User: The target is a YolD-like family protein from Sporosarcina, possibly just one domain of it.

Target sequence: MRAVPKPKVTKSYVAPPKLEEHDFVEIGEKIAESLEYGTEVEITIFFEKKHESFTGVIREADAQVGQLTLFTDAFNSMKINIMSIVGIK

Starting nanobody (VHH): QVQLVESGGGLVQVGGSLRLSCVVSGSLFSRSLLGWYRQAPGKRREMVADIFFGVVKLYAGSVKGRFTISRDNAKKTSYLQMNNVKPEDTGVYYCRLLYDDDYWGQGTQVTVSS

Structure prediction before any mutation:
């Protein structure tokens, strides 16, 4: 099992890139599509001053902790902090 | 400084409707996960609805189809539209904002009477 490192909560990490409102909504639409229909997505996060991308299907959303569960294959999943997401395709 | 102020609670009859509002002060509104939680006497606080990335909406099974969460970015306000209310919907409703930290309102009472 592989987990995405949580973004550091310290103030030393670089601020995420600016997102315009249409980019923000587009990210939401892809998340909703994957959750409902199992569509494969490529999520880009901003973590430790760099962008990282991961491919899989979003199977779960845990709003209490602000995380998504991305299944990268039948046996592997990772947690993604919703607030770190800067792109999806 | 993030502050959340709920309003719109009160007495509502079974089958009726009520709209809760939560005004958010501060600059974090648009990127935040916004939610509504409730707590009935003697029970744990439970999720009712959440919205994030503007359009991703999650609902507790007990309210799906009856409640709708929404947001107005210009007014920095989260709404919970409660339709066809039932006695089990009685409780204190809390507005929540999650971004870098977890922020809660003071709560607003909703009482469903027959």

What is the site like?

Reply: It is largely hydrophobic, combining the target's helix from Glu21 to Leu35, a loop and strands from Ala61 to Leu68, and the stretch around Ile82 and Met83. Numbering is sequential along each chain, not an antibody scheme. All structures and binding effects here are computed rather than measured.

User: The first trial is D50I. The binder's Asp50, in CDR2, rests against target Ala63. What happens?

Reply: It is predicted to be strongly deleterious, and the starting design stays. No reliable bound arrangement emerges. The position may need a charged or unbranched side chain, though the alanine contact doesn't explain why.

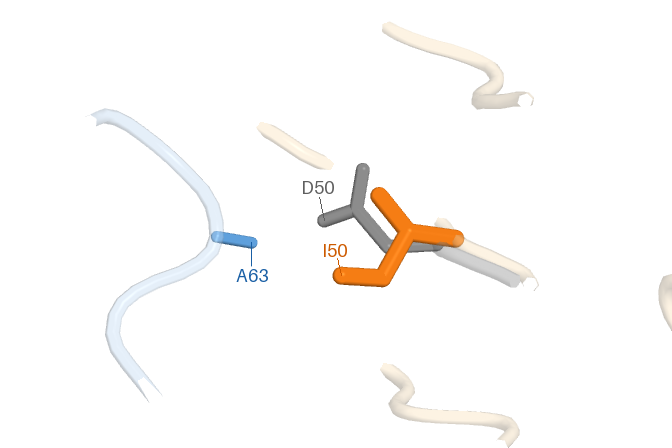
D50I beside target Ala63, with the old side chain gray, the new one orange and target residues blue. These views use one predicted model apiece and draw its polar contacts as dashes; some don't hold up in repeat predictions, and the text doesn't count them.

User: What about G54A? This CDR2 glycine only grazes target Phe24.

Reply: It comes out ahead in the prediction and is carried forward. Ala54 meets target Val25, so its methyl group probably covers hydrophobic helix surface that glycine leaves open.

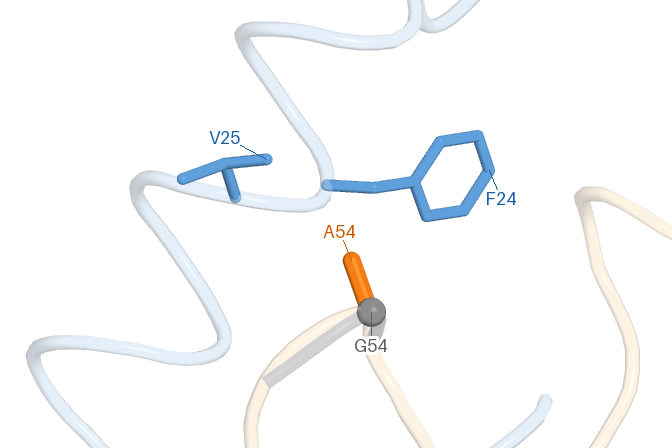
G54A with target Phe24 and Val25.

User: Next is F53Y, in CDR2. Phe53 nestles among target Phe24, Ile27, Gly28, Ile31, Ile82 and Ile85.

Reply: This is a poorer predicted binder than the best design so far. Tyrosine keeps most of the packing, except on target Ile85, and hydrogen-bonds to the backbone of Ile82 and Ile85. Those bonds may not repay the cost of burying a hydroxyl in a greasy pocket.

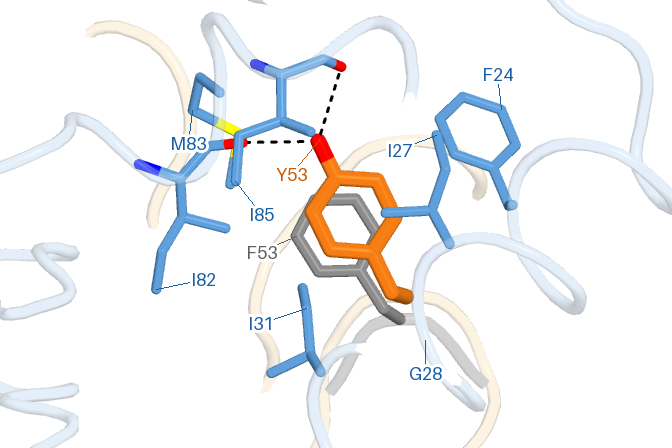
F53Y among target Phe24, Ile27, Gly28, Ile31, Ile82 and Ile85.

User: And R96N? Arg96, in CDR3, lies against target Gln64 and hydrogen-bonds to the backbone there and at Ala63.

Reply: It is predicted to destabilize the complex greatly. Asn96 makes no lasting target contact, probably because it is too short to reach the loop.

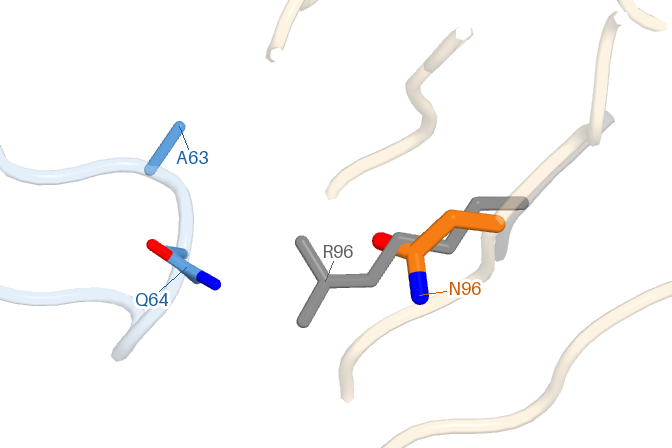
R96N with target Ala63 and Gln64.

User: S30G changes a CDR1 serine that brushes target Glu21. Does it matter?

Reply: The mutation is predicted to be neutral, so serine stays. Gly30 just skims target Phe24, suggesting that neither residue contributes much.

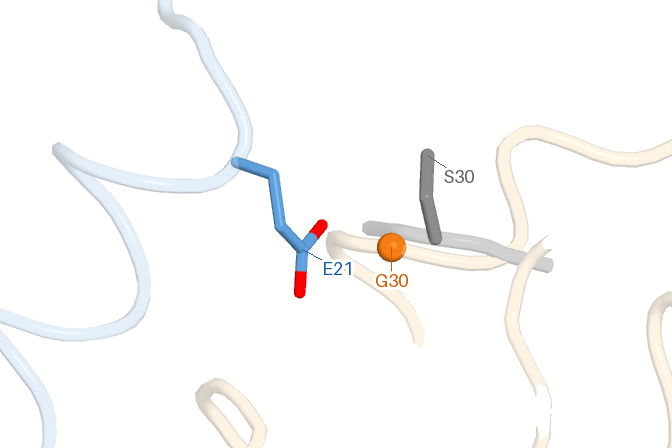
S30G near target Glu21, with the old binder laid onto the new pose.

User: How does D50E fare, replacing the aspartate against target Ala63?

Reply: It comes out behind in the prediction. Glu50 still touches target Ala63, so the contacts don't explain the loss. Keeping the charge costs less than introducing isoleucine, which hints that both charge and length matter.

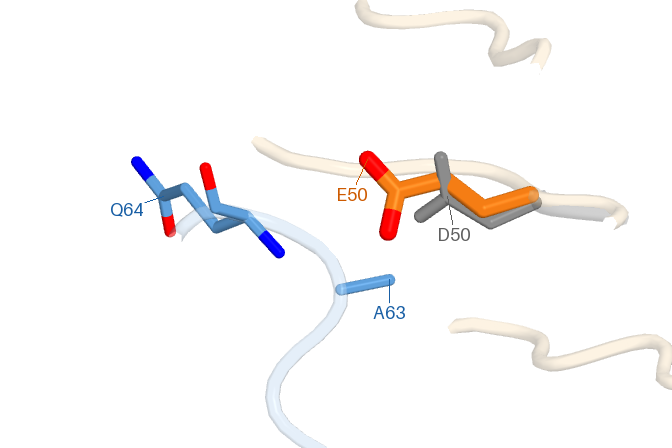
D50E with target Ala63 and Gln64.

User: Then L58N, in CDR2, where leucine leans on target Ala61?

Reply: That gives a much poorer predicted binder, with no dependable placement on the target. A polar amide likely cannot replace leucine's hydrophobic contact.

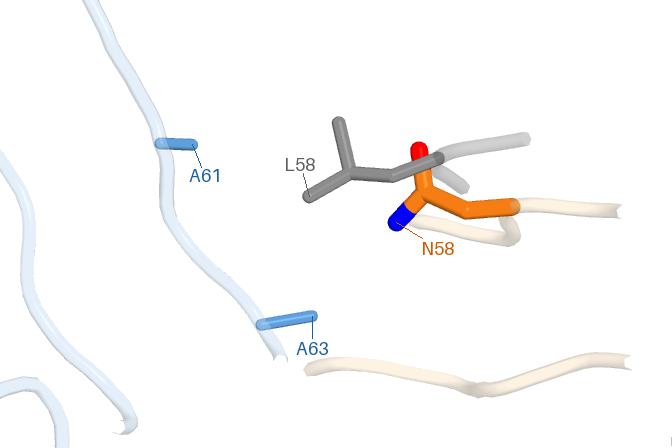
L58N near target Ala61 and Ala63.

User: L58P+D101T replaces that leucine on target Ala61, plus a CDR3 aspartate that hardly reaches target Arg2.

Reply: The pair is predicted to be highly deleterious. The complex cannot be modelled with confidence. Proline might distort the binder's backbone while removing leucine's packing, but this trial doesn't separate the mutations.

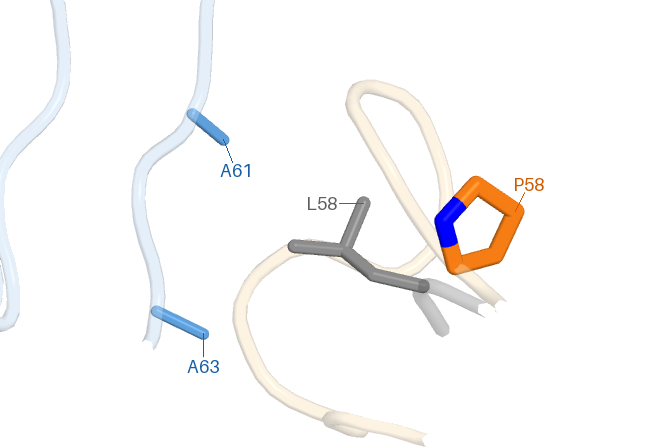
L58P near target Ala61 and Ala63, with the variant laid onto the earlier design's pose.

User: What of L33M+Y99F? Leu33, in CDR1, contacts target Ala63, and Tyr99, in CDR3, contacts target Met83.

Reply: They come out about level in the prediction, and neither is kept. Met33 adds target Ile82 to its contacts, while Phe99 stays on target Met83. The changes may each matter little, or may offset one another.

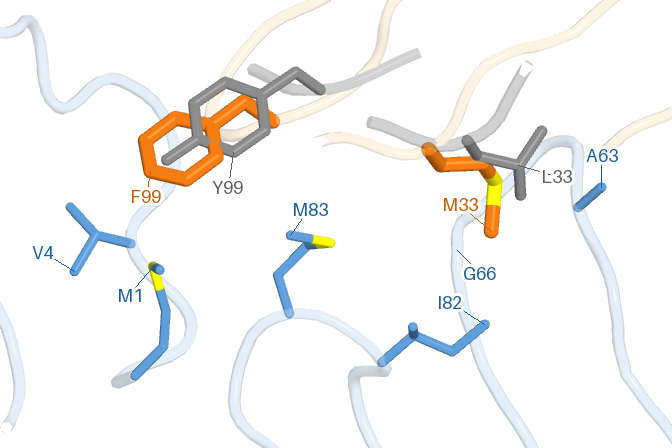
L33M+Y99F with target Ala63, Ile82 and Met83.

User: And L33I alone, at the same leucine on target Ala63?

Reply: It is predicted to stabilize the complex, and joins G54A in the best design so far. Ile33 touches target Ala63, Ile82 and Met83. Branching nearer the backbone seems to place the same bulk where it fits better.

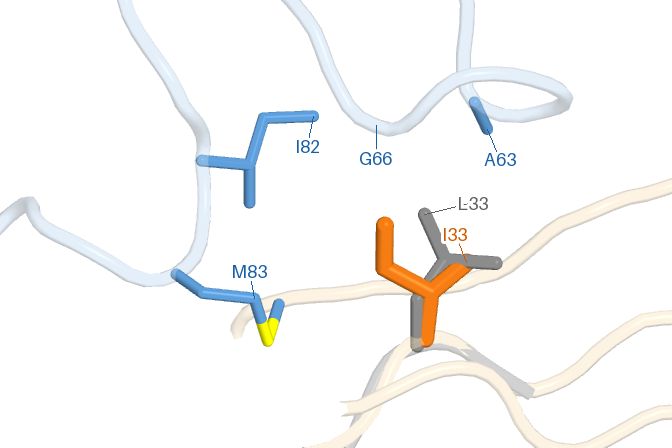
L33I with target Ala63, Ile82 and Met83.

User: Now F52Y. This CDR2 phenylalanine sits against target Ile31, Ala63, Leu68 and Ile82.

Reply: The variant falls far behind in the prediction, and no convincing bound pose appears. The hydrophobic pocket probably lacks room or a polar partner for the hydroxyl.

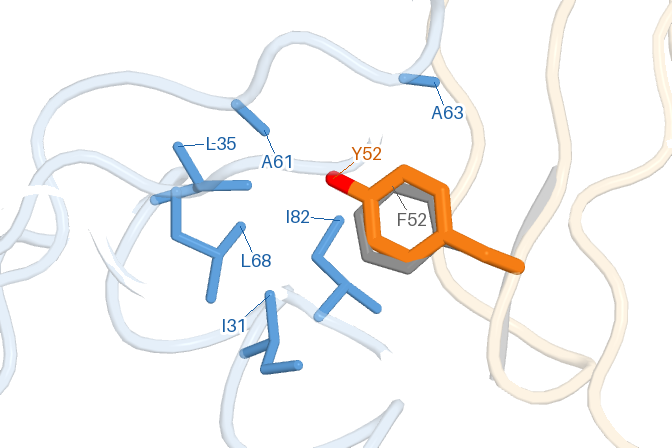
F52Y among target Ile31, Ala63, Leu68 and Ile82.

User: What does S30A do? The binder's Ser30 now lightly touches target Glu21 and Phe24.

Reply: Predicted binding is essentially unchanged, and serine remains. Ala30 settles against target Phe24, but this small contact apparently adds little.

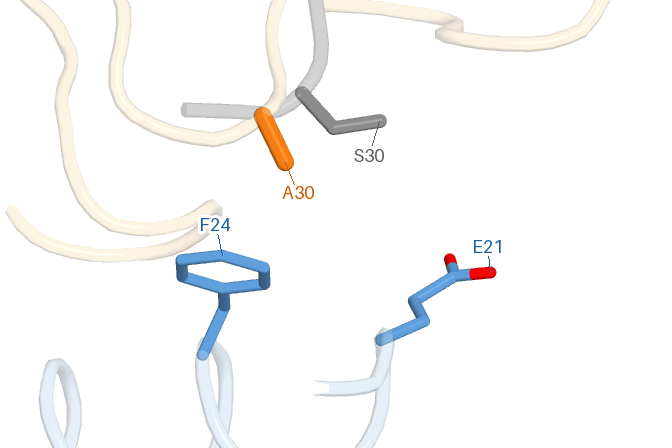
S30A with target Glu21 and Phe24.

User: Next comes I33W, replacing the isoleucine against target Ala63, Ile82 and Met83.

Reply: A large destabilization is predicted. Trp33 keeps target Ala63 and Ile82 and reaches Asp62 and Gly66, but loses Met83. Its bulky ring likely crowds the target's loop.

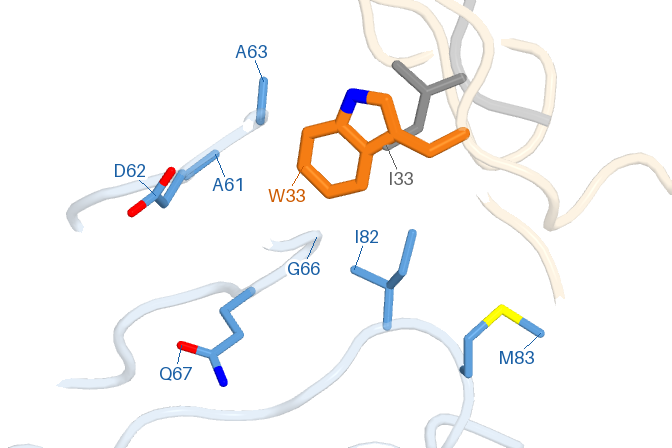
I33W with target Asp62, Ala63, Gly66, Ile82 and Met83.

User: How about S30G+A54F? The binder's Ser30 skims target Glu21 and Phe24, and its Ala54 rests on target Val25.

Reply: Together they are predicted to be beneficial, and both are carried forward alongside L33I. Phe54 spreads over target Glu21, Phe24 and Val25, while Gly30 only grazes target Phe24. Elsewhere, binder Ile33 loses target Ala63, and binder Asn73 loses a hydrogen bond to target Glu21. Since S30G alone is neutral in an earlier design, the ring's wider coverage of the helix is the likelier cause.

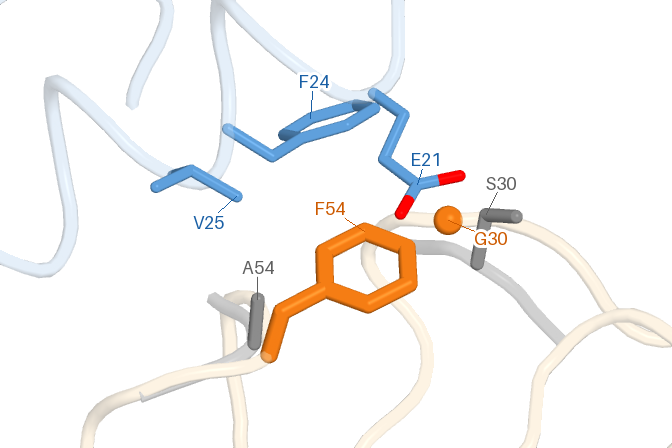
S30G+A54F with target Glu21, Phe24 and Val25.

User: D50K+L58F changes the aspartate on target Ala63 and the leucine on target Ala61. The result?

Reply: It is a far poorer predicted binder, without a trustworthy pose. Charge reversal, the larger ring or both could be responsible.

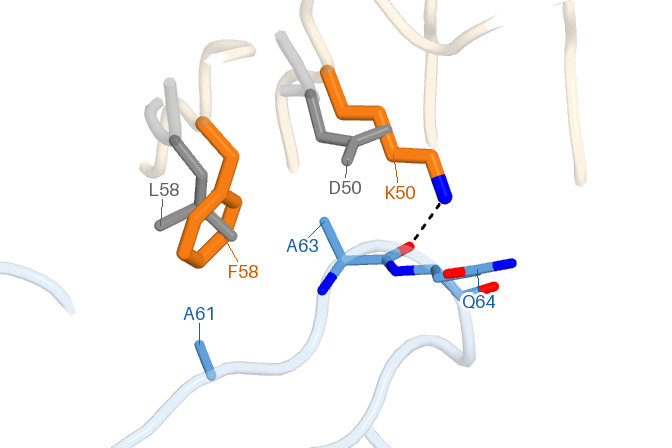
D50K+L58F near target Ala61, Ala63 and Gln64.

User: And L28S+S32A, in CDR1? Leu28 has no persistent target contact, and Ser32 brushes target Met83.

Reply: The pair is predicted to be deleterious. Contacts at both positions stay much the same, and binder Asn73 regains its hydrogen bond to target Glu21, so the interface offers no clear explanation. The shape of CDR1 may be affected.

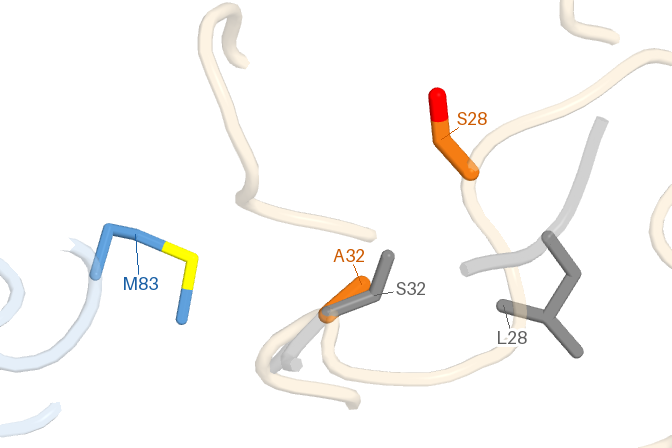
L28S+S32A with target Met83.

User: What about F54P, replacing the ring across target Glu21, Phe24 and Val25?

Reply: In the prediction it comes out behind. Pro54 retains target Phe24 and Val25 but not Glu21. Binder Ile33 recovers target Ala63, and binder Asn73 its bond to target Glu21, yet these apparently cannot offset the smaller surface or constrained backbone.

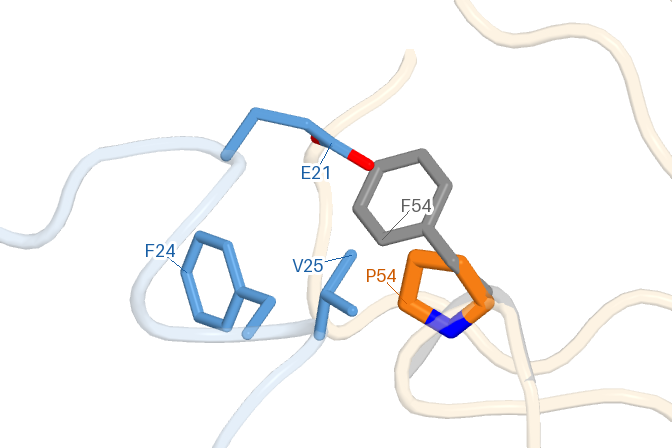
F54P with target Glu21, Phe24 and Val25.

User: Then Y99F+D100E, in CDR3? Tyr99 lies on target Met83, while binder Asp100 has no stable target contact.

Reply: This is predicted to be neutral and isn't kept. Phe99 still lies on target Met83, and Glu100 gains no steady partner there. Both trials containing Y99F suggest that the hydroxyl is dispensable.

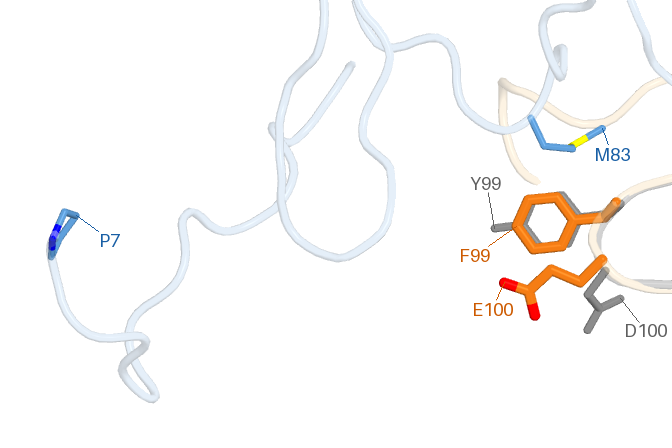
Y99F+D100E with target Pro7 and Met83.

User: Which design is best overall?

Reply: The one carrying S30G+L33I+G54F relative to the start. It is a far better predicted binder than the starting nanobody, with a confidently modelled interface.

Final sequence: QVQLVESGGGLVQVGGSLRLSCVVSGSLFGRSILGWYRQAPGKRREMVADIFFFVVKLYAGSVKGRFTISRDNAKKTSYLQMNNVKPEDTGVYYCRLLYDDDYWGQGTQVTVSS

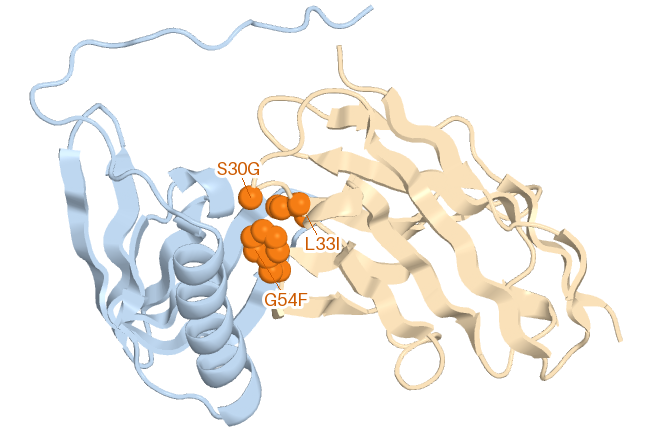
The final complex, with the target pale blue, the binder pale orange and side chains that differ from the start as orange spheres.

User: So what does this target want from a binder?

Reply: The predictions favor a hydrophobic CDR2 face. The binder's Phe52 and Phe53 fit between the target's helix and the region around Ile82, and its Phe54 covers the helix at target Glu21, Phe24 and Val25. Binder Val55 and Val56, never varied, continue along that helix, and Leu58 covers target Ala61.

Around this core, they favor isoleucine at binder position 33, against target Ile82 and Met83, a short acidic residue at 50, and arginine at 96 to reach the backbone of target Gln64. Either tyrosine or phenylalanine appears to serve at 99, and glycine, alanine or serine at 30. Binder Arg31 touches target Phe24 and Met83 and bonds to the backbone of Met83 and Ile85, while framework Tyr37 meets target Gln64, though neither is tested by mutation.

The predictions argue against hydroxyls on the binder's rings at 52 and 53, tryptophan at 33, proline in place of Phe54, a shortened side chain at 96, and the replacements tried for Asp50 and Leu58.